Side-chain swaps in a minibinder against a YbjN domain-containing protein

The target is a YbjN domain-containing protein from Mycobacteriaceae.

Target sequence: MKPAEVERFLEPTLTRAGLKLDEIQGDEIYGDRPAWAVYYRGHDSKLQVCWSARDGGIDFMLAPLDAPNEFGLLNRSKKWQFMLLLSAAHDDLTTPGLDADDNEVMSWLEALFKIHFEAARDALRSQAGTSDTP

Starting binder sequence: LTEAEEVARLKALIESKLEQYLELVMIIGTPDDIRKLKLILYQIKIKVNSATTSAQLEAILKELGDLARPFFPGNKEFERIHNAN

Computed backbone of the complex, before any changes:
């Protein structure tokens, strides 16, 4: 899937969550293979939708607003975290098989975002807010 | 430690290992290894989210190690992560 197709499909749902398109980087390299990322800026956090040919999957990652827009699977700043590892929410979704078509994958991504984004954002905020208090 | 403190400790330990195993497989794994292990780590995270006792979390910790090990045969960094307590 191309980054513009993913951005177009997810745009209504991401906009409802308060995320605004910031940047598309269509020419990333990861493990000597093609990759891309789409960056969004929200009120208190950033979101990245990223893909690599190396792993063949699309991921959601979150970071604080002060994180650089960098390919999250490299994560040089160490500020980008996987949405699904941040989230304390539960879901009953069936993960698409390896041969799922693009529509199945996109519908699953939209469902994951709807279930997990707010919980992941809240977890990220909790990490950021504790450095200088007992 | 109280039970509540032990639960919090084990959740943090497992979540740290999830991140470290993912980072490791992203460096050394094949595309198929990466995809398979991501799904496993996601399933482990869901179990951690639902766990309320240290006994449940100890079982989940054991399961994580057992499921991750085949992705890292003979790997010293895996063993360091696995053995961290």
């Amino acid at each position: 899937m191309k980054p513009a197709e993913v951005e177009r499909f997810l745009e209504p749902t991401l906009t409802r969550a308060g995320l605004k398109l910031d940047e598309i980087q269509g020419d990333e390299i990861y493990g000597d293979r093609p990759a891309w990322a789409v960056y969004y800026r929200g009120h208190d956090s950033k979101l990245q939708v990223c893909w690599s040919a190396r792993d063949g999957g699309i991921d959601f990652m979150l970071a604080p607003l002060d994180a650089p827009n960098e390919f999250g699977l490299l994560n040089r700043s160490k500020k980008w975290q996987f949405m699904l590892l941040l989230s304390a929410a539960h879901d009953d979704l069936t993960t698409p098989g390896l041969d799922a078509d693009d529509n199945e994958v996109m519908s699953w991504l939209e469902a994951l975002f709807k279930i997990h984004f707010e919980a992941a954002r809240d977890a990220l905020r909790s990490q950021a807010g504790t450095s200088d208090t007992p | 430690l109280t039970e509540a403190e032990e639960v919090a400790r084990l959740k943090a330990l497992i979540e740290s290992k999830l991140e470290q195993y993912l980072e490791l497989v992203m460096i050394i794994g094949t595309p198929d290894d990466i995809r398979k292990l991501k799904l496993i780590l996601y399933q482990i995270k869901i179990k951690v989210n639902s766990a309320t006792t240290s006994a449940q979390l100890e079982a989940i910790l054991k399961e994580l190690g057992d499921l991750a090990r085949p992705f890292f045969p003979g790997n010293k960094e895996f063993e360091r992560i696995h053995n961290a307590n």

All structures here are computer models, and every effect on binding is predicted from them rather than measured.

The binder with p.Tyr42Phe is predicted to bind the target far more avidly than the starting design. In the binder's second helix, Tyr42 lies against target Leu84 and Leu112 and hydrogen-bonds to Asp91. Without the hydroxyl, the ring settles among target Phe82, Leu84 and Leu85. This nonpolar patch probably suits a plain aromatic ring well enough to outweigh the lost bond to Asp91, along with backbone bonds lost between binder Met26 and Ile27 and target Arg54. This variant becomes the running best.

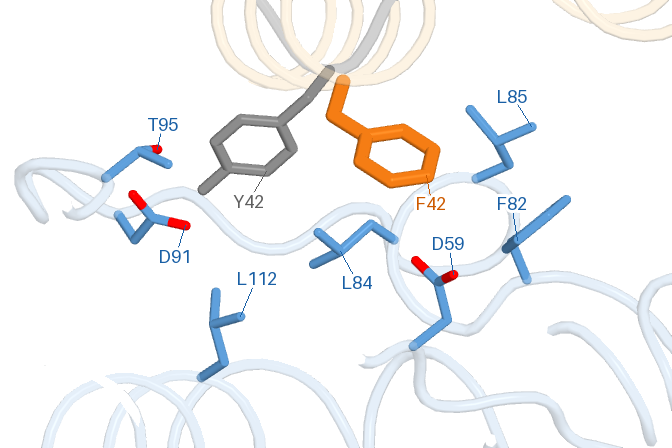
The p.Tyr42Phe swap, with the old side chain in gray, the new one in orange, and target residues including Phe82, Leu84, Leu85 and Asp91 in blue. These views use one predicted model apiece and draw its polar contacts as dashes; the text counts only contacts that most of the models share.

Incorporating p.Lys38Met/p.Asn49Met is expected to reduce affinity sharply. In the second helix, binder Lys38 forms salt bridges with target Asp55 and Asp59, while Asn49 hydrogen-bonds to the target backbone at Ser87 and Ala89. Methionine supplies neither a charge nor an amide. Neither new side chain finds a lasting partner, and the binder docks differently, though this step cannot divide the blame between the swaps. Both are dropped.

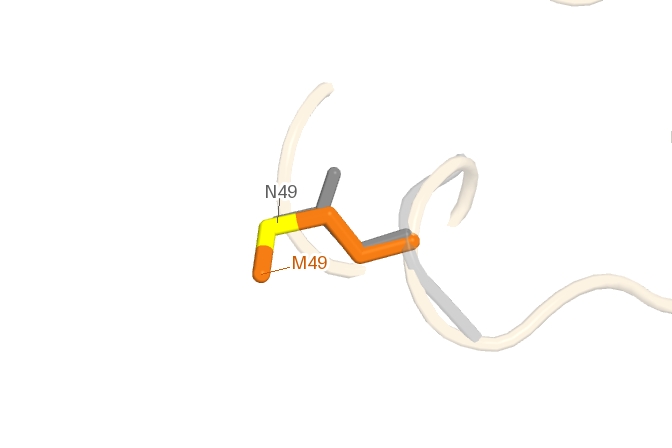
The p.Asn49Met swap in overlaid binders, with no target residue near enough to draw.

The modelled interface after p.Ser50Arg is plausibly much less stable. Binder Ser50, in the second helix, hydrogen-bonds to target His90. Arginine instead leans on that histidine and bonds to the backbone of target Asp91. These contacts do not explain so large a loss, although confining a long, flexible side chain may be costly. Ser50 stays.

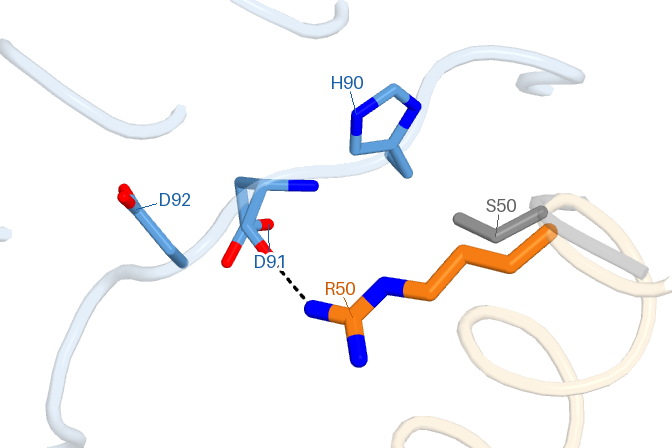
The p.Ser50Arg swap beside target His90, Asp91 and Asp92.

When p.Ile34Leu is introduced into the running best, predicted binding holds steady. This second-helix position trades contact with target Arg54 for contact with Asp55, and binder Met26 regains its backbone hydrogen bond to Arg54. The two nonpolar isomers seem to serve about equally well against this target loop, and the running best keeps Ile34.

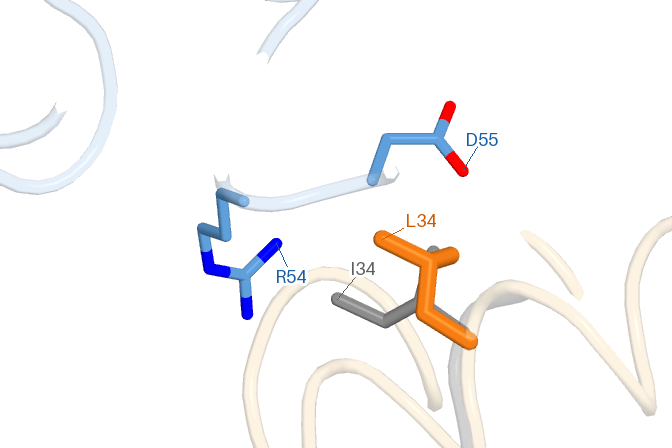
The p.Ile34Leu swap with target Arg54 and Asp55.

The thing to know about p.Lys45Ile is that it greatly weakens the predicted interaction. Binder Lys45, in the second helix, rests against target Leu85 and hydrogen-bonds to the backbone of Ser87. The isoleucine variant cannot be placed reliably on the target, so its contacts are unknown. Lysine probably fits because it combines a long hydrocarbon stem with a polar tip, which isoleucine cannot imitate. Lys45 is retained.

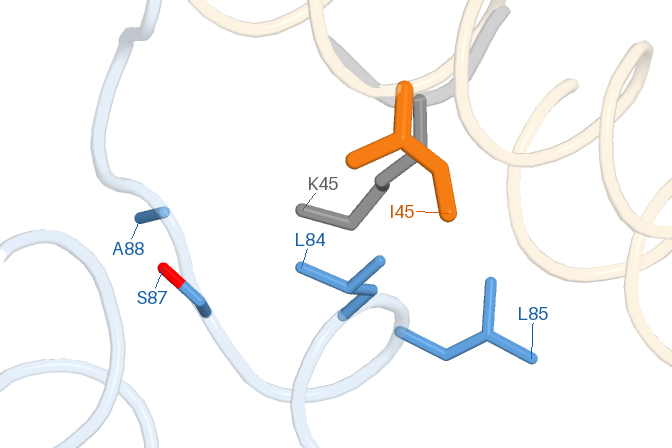
The p.Lys45Ile swap, overlaid on the earlier pose, with target Leu84, Leu85, Ser87 and Ala88.

The binder with p.Met26Ile/p.Ser50Gln should, by prediction, bind far less avidly than the running best. In the first helix, binder Met26 nestles against target Leu73 and Phe82, whereas isoleucine meets Tyr30 and makes a backbone hydrogen bond to Arg54. Binder Gln50 loses serine's bond to target His90, and neighboring Asn49 no longer rests on target Ala89. Either swap could be responsible, and neither is kept.

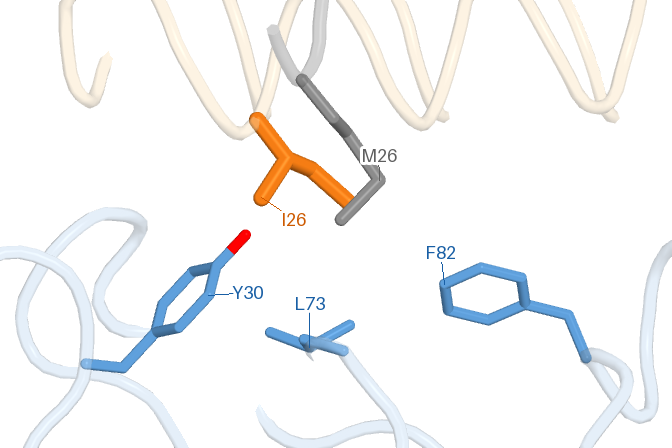
The p.Met26Ile swap with target Tyr30, Leu73 and Phe82.

Incorporating p.Ile34Glu/p.Lys45Ile is predicted to cut affinity steeply. Binder Glu34 gives up isoleucine's contact with target Arg54. Binder Ile45 loses lysine's hold on target Leu85 and Ser87 and only grazes Arg54 in a rearranged complex. Since p.Lys45Ile is already very damaging alone, this step says little about glutamate at position 34. The running best is unchanged.

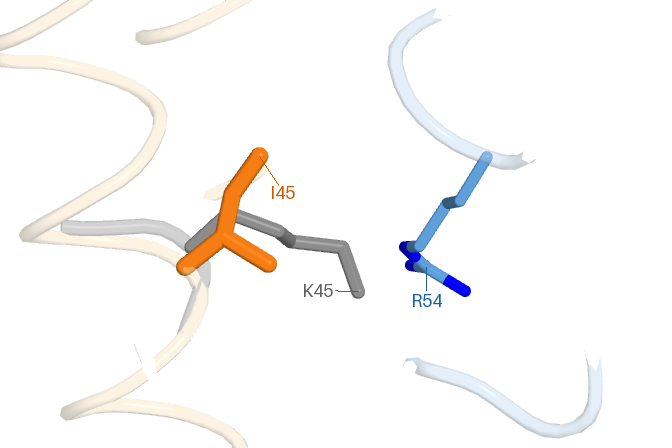
The p.Lys45Ile swap in overlaid binders, with target Arg54.

The computed interface after p.Pro31Glu is plausibly less stable. Both proline and glutamate at this binder position lie against target Arg54, so the contacts offer no clear reason. Glutamate forms no salt bridge despite the nearby positive charge, and proline may help shape the start of the second helix. Pro31 remains.

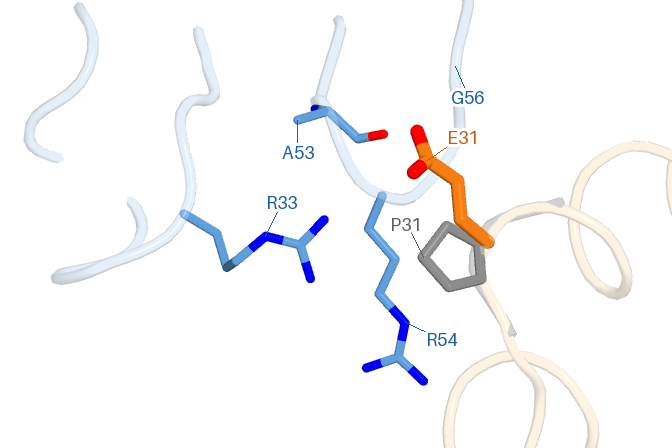
The p.Pro31Glu swap near target Arg33, Ala53, Arg54 and Gly56.

When p.Lys45Ser/p.Ser50Tyr enters the running best, modelled binding declines sharply. The contacts of binder Lys45 with target Leu85 and Ser87 disappear, as does the bond from Ser50 to target His90, and the binder sits differently with neither replacement engaged. Serine may be too short at one site and tyrosine too bulky at the other, but their effects are not separated. The pair is set aside.

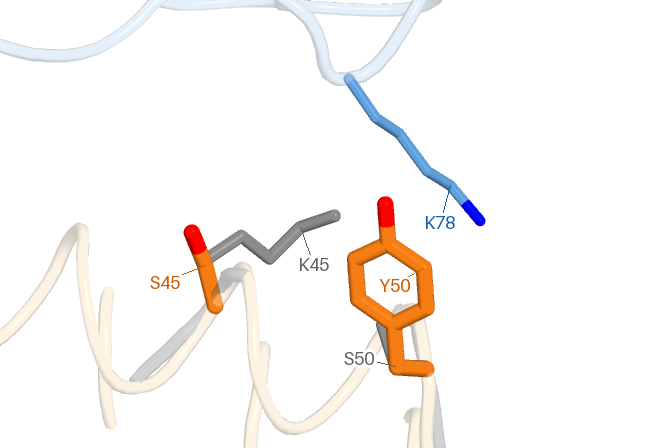
The p.Lys45Ser/p.Ser50Tyr swaps in overlaid binders, with target Lys78.

The thing to know about p.Glu15Val/p.Leu18Ile is that it strengthens the predicted interaction. Both positions lie in the binder's first helix. Residue 15 has no lasting target contact before or after, but Ile18 reaches target Leu85, which Leu18 does not. Elsewhere, a backbone hydrogen bond to target Arg54 passes from binder Gly29 to Met26, and binder Lys38 leaves target Phe82. Added nonpolar packing is a reasonable explanation, though neither swap is tested alone. Both join the running best.

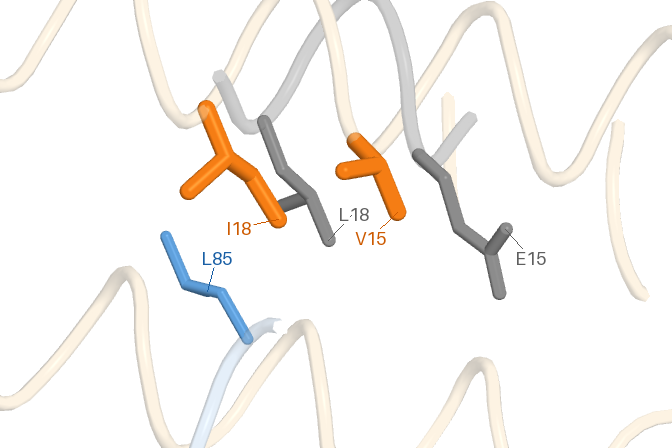
The p.Glu15Val/p.Leu18Ile swaps with target Leu85.

The binder with p.Ala55Lys is expected to bind about as avidly as the running best. This position is in the binder's third helix, where neither alanine nor lysine engages the target. The added charge apparently has nothing to act on, and the swap is not carried forward.

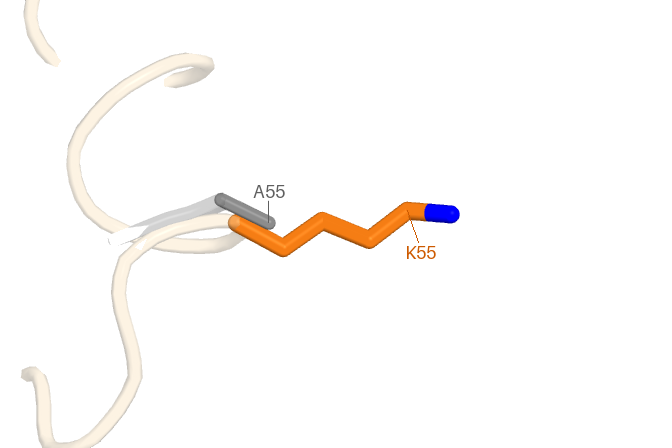
The p.Ala55Lys swap, with no target residue near enough to draw.

Incorporating p.Lys38Gln greatly reduces computed affinity. The salt bridges from binder Lys38 to target Asp55 and Asp59 vanish, glutamine finds no regular partner, and the binder adopts another orientation. This step isolates position 38 and suggests that a neutral polar group cannot replace a positive charge facing these carboxylates. Lys38 stays.

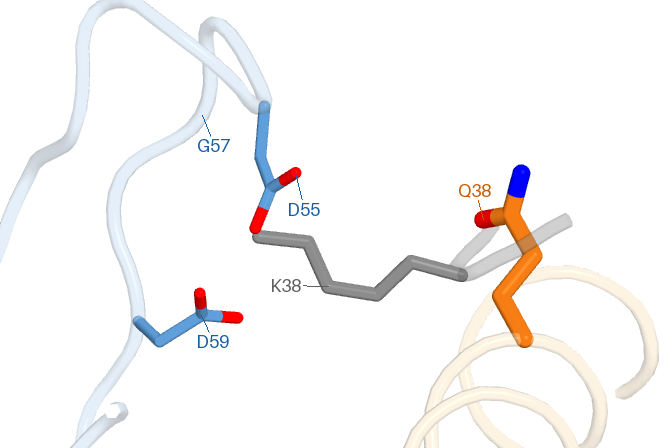
The p.Lys38Gln swap with target Asp55, Gly57 and Asp59.

After p.Ile18Met/p.Pro31Leu, the modelled interface is plausibly far less stable. Binder Met18 still touches target Leu85. Binder Leu31 presses against target Arg54 and Asp55, where proline only brushes those residues and Arg33. The contacts do not account for the decline. Losing proline could matter, as it may with p.Pro31Glu, but so could methionine's flexibility. Neither swap is adopted.

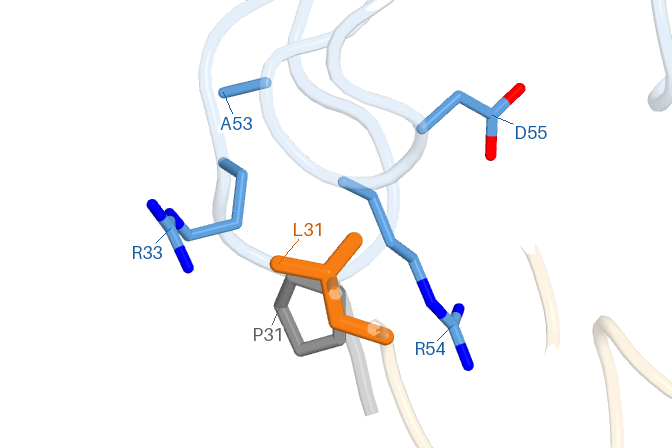
The p.Pro31Leu swap with target Arg33, Ala53, Arg54 and Asp55.

When p.Leu41Gly is introduced, predicted binding falls steeply. Neither residue at this binder position makes sustained contact with the target, yet the binder shifts and its Ser50 loses the hydrogen bond to target His90. Glycine removes a nonpolar side chain and tends to loosen helices, so the swap may undermine the second helix, which carries much of the interface. Leu41 is kept.

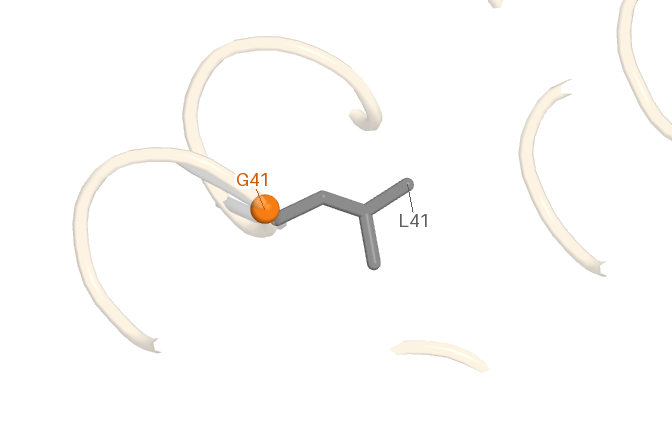
The p.Leu41Gly swap in overlaid binders, with no target residue near enough to draw.

The thing to know about p.Ile18Trp/p.Lys38His is that it severely weakens the computed interaction. Beforehand, binder Ile18 touches target Leu85, and Lys38 pairs with target Asp55 and Asp59. Afterward, the binder's placement is too uncertain to read contacts from. Histidine is shorter than lysine and mostly uncharged, which fits the other losses at position 38, but the bulky tryptophan may also contribute. Both swaps are discarded.

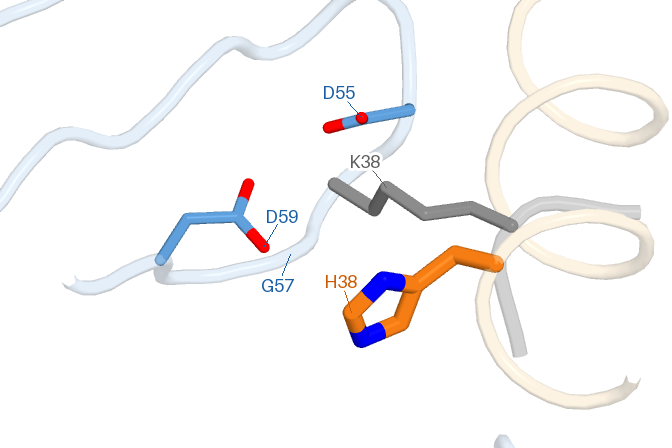
The p.Lys38His swap, overlaid on the earlier pose, with target Asp55, Gly57 and Asp59.

The binder with p.Ser16Gln is predicted to bind roughly as avidly as the running best. One polar residue replaces another in the first helix, and neither has a persistent target contact, which probably explains the indifference. The running best retains Ser16.

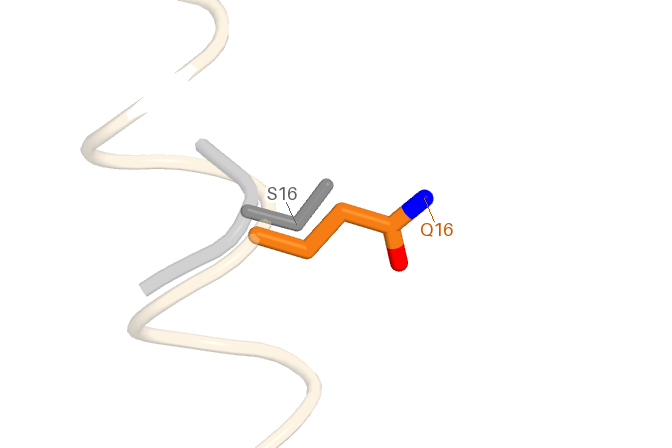
The p.Ser16Gln swap, with no target residue near enough to draw.

Incorporating p.Ile46Val is expected to reduce affinity. In the second helix, binder Ile46 skims target Ala89, Asp91 and His116. Valine, one carbon smaller, keeps only a faint contact with Asp91. Shortening a side chain that hardly spans the gap may cost what little packing it offers. The swap is not kept.

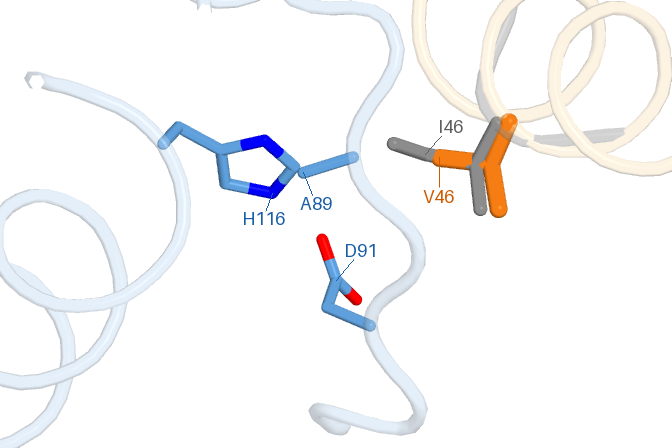
The p.Ile46Val swap with target Ala89, Asp91 and His116.

The modelled interface after p.Ile46Lys is plausibly more stable. In place of isoleucine's glancing contacts, binder Lys46 forms a salt bridge with target Asp91 and a hydrogen bond to the backbone of Leu93. Binder Met26 also gains contact with target Leu74. Together with the valine result, this suggests that the target loop around Asp91 rewards reach and a complementary charge. The swap is carried forward.

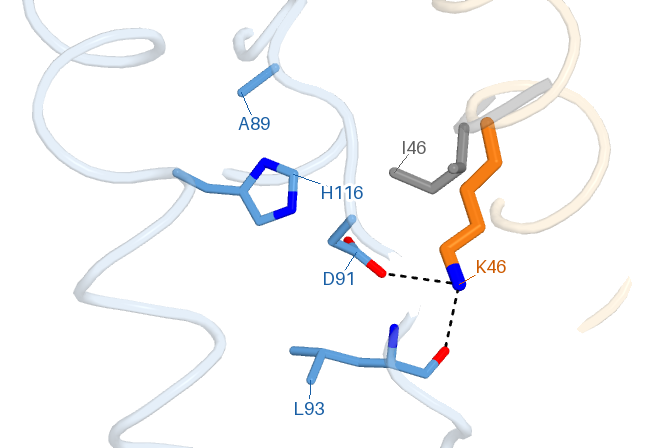
The p.Ile46Lys swap with target Ala89, Asp91, Leu93 and His116.

The best design overall carries p.Glu15Val/p.Leu18Ile/p.Tyr42Phe/p.Ile46Lys. It is predicted to bind far better than the starting design, and its interface is modelled with confidence.

Final binder sequence: LTEAEEVARLKALIVSKIEQYLELVMIIGTPDDIRKLKLILFQIKKKVNSATTSAQLEAILKELGDLARPFFPGNKEFERIHNAN

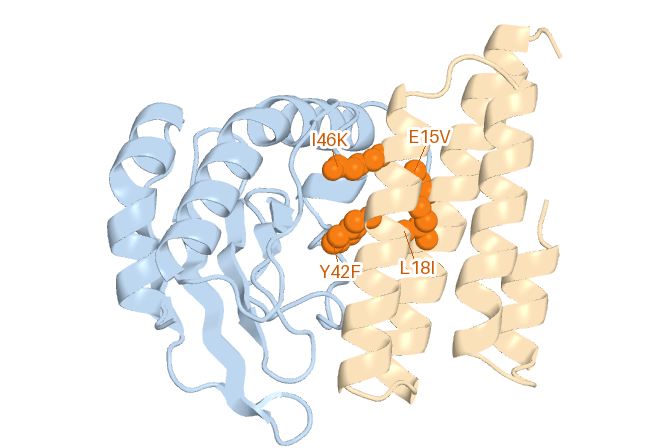
The whole final complex, with the target in pale blue, the binder in pale orange, and side chains that differ from the start as orange spheres.

For this target, the predictions favor a nonpolar center flanked by well-placed charges and hydrogen bonds, mostly supplied by the binder's second helix. At the center, binder position 42 does better with phenylalanine than tyrosine against target Phe82, Leu84 and Leu85. From the first helix, Ile18 and Leu22 cover the same patch, while Met26 and Ile27 rest on target Leu74 and Glu23 pairs with target Lys78, although none of these first-helix contacts is tested in isolation.

Around that center, the predictions favor lysine at binder position 38 for the target's acidic Asp55 and Asp59 region, with Asp59 as its partner in the final model. They also favor lysine at 45, to lie along target Leu85 and reach the Ser87 backbone, and at 46, to pair with target Asp91. Compact polar residues complete the surface, with binder Asn49 bonding to the target backbone at Ser87 and Ala89 and binder Ser50 to target His90.

The models argue against neutralizing binder Lys38, shortening the side chains at 45 or 46, enlarging Ser50, replacing Pro31, or putting glycine at 41, even though that position has no lasting target contact. Leucine at 34, glutamine at 16 and lysine at 55 are tolerated in the binder but bring no predicted gain.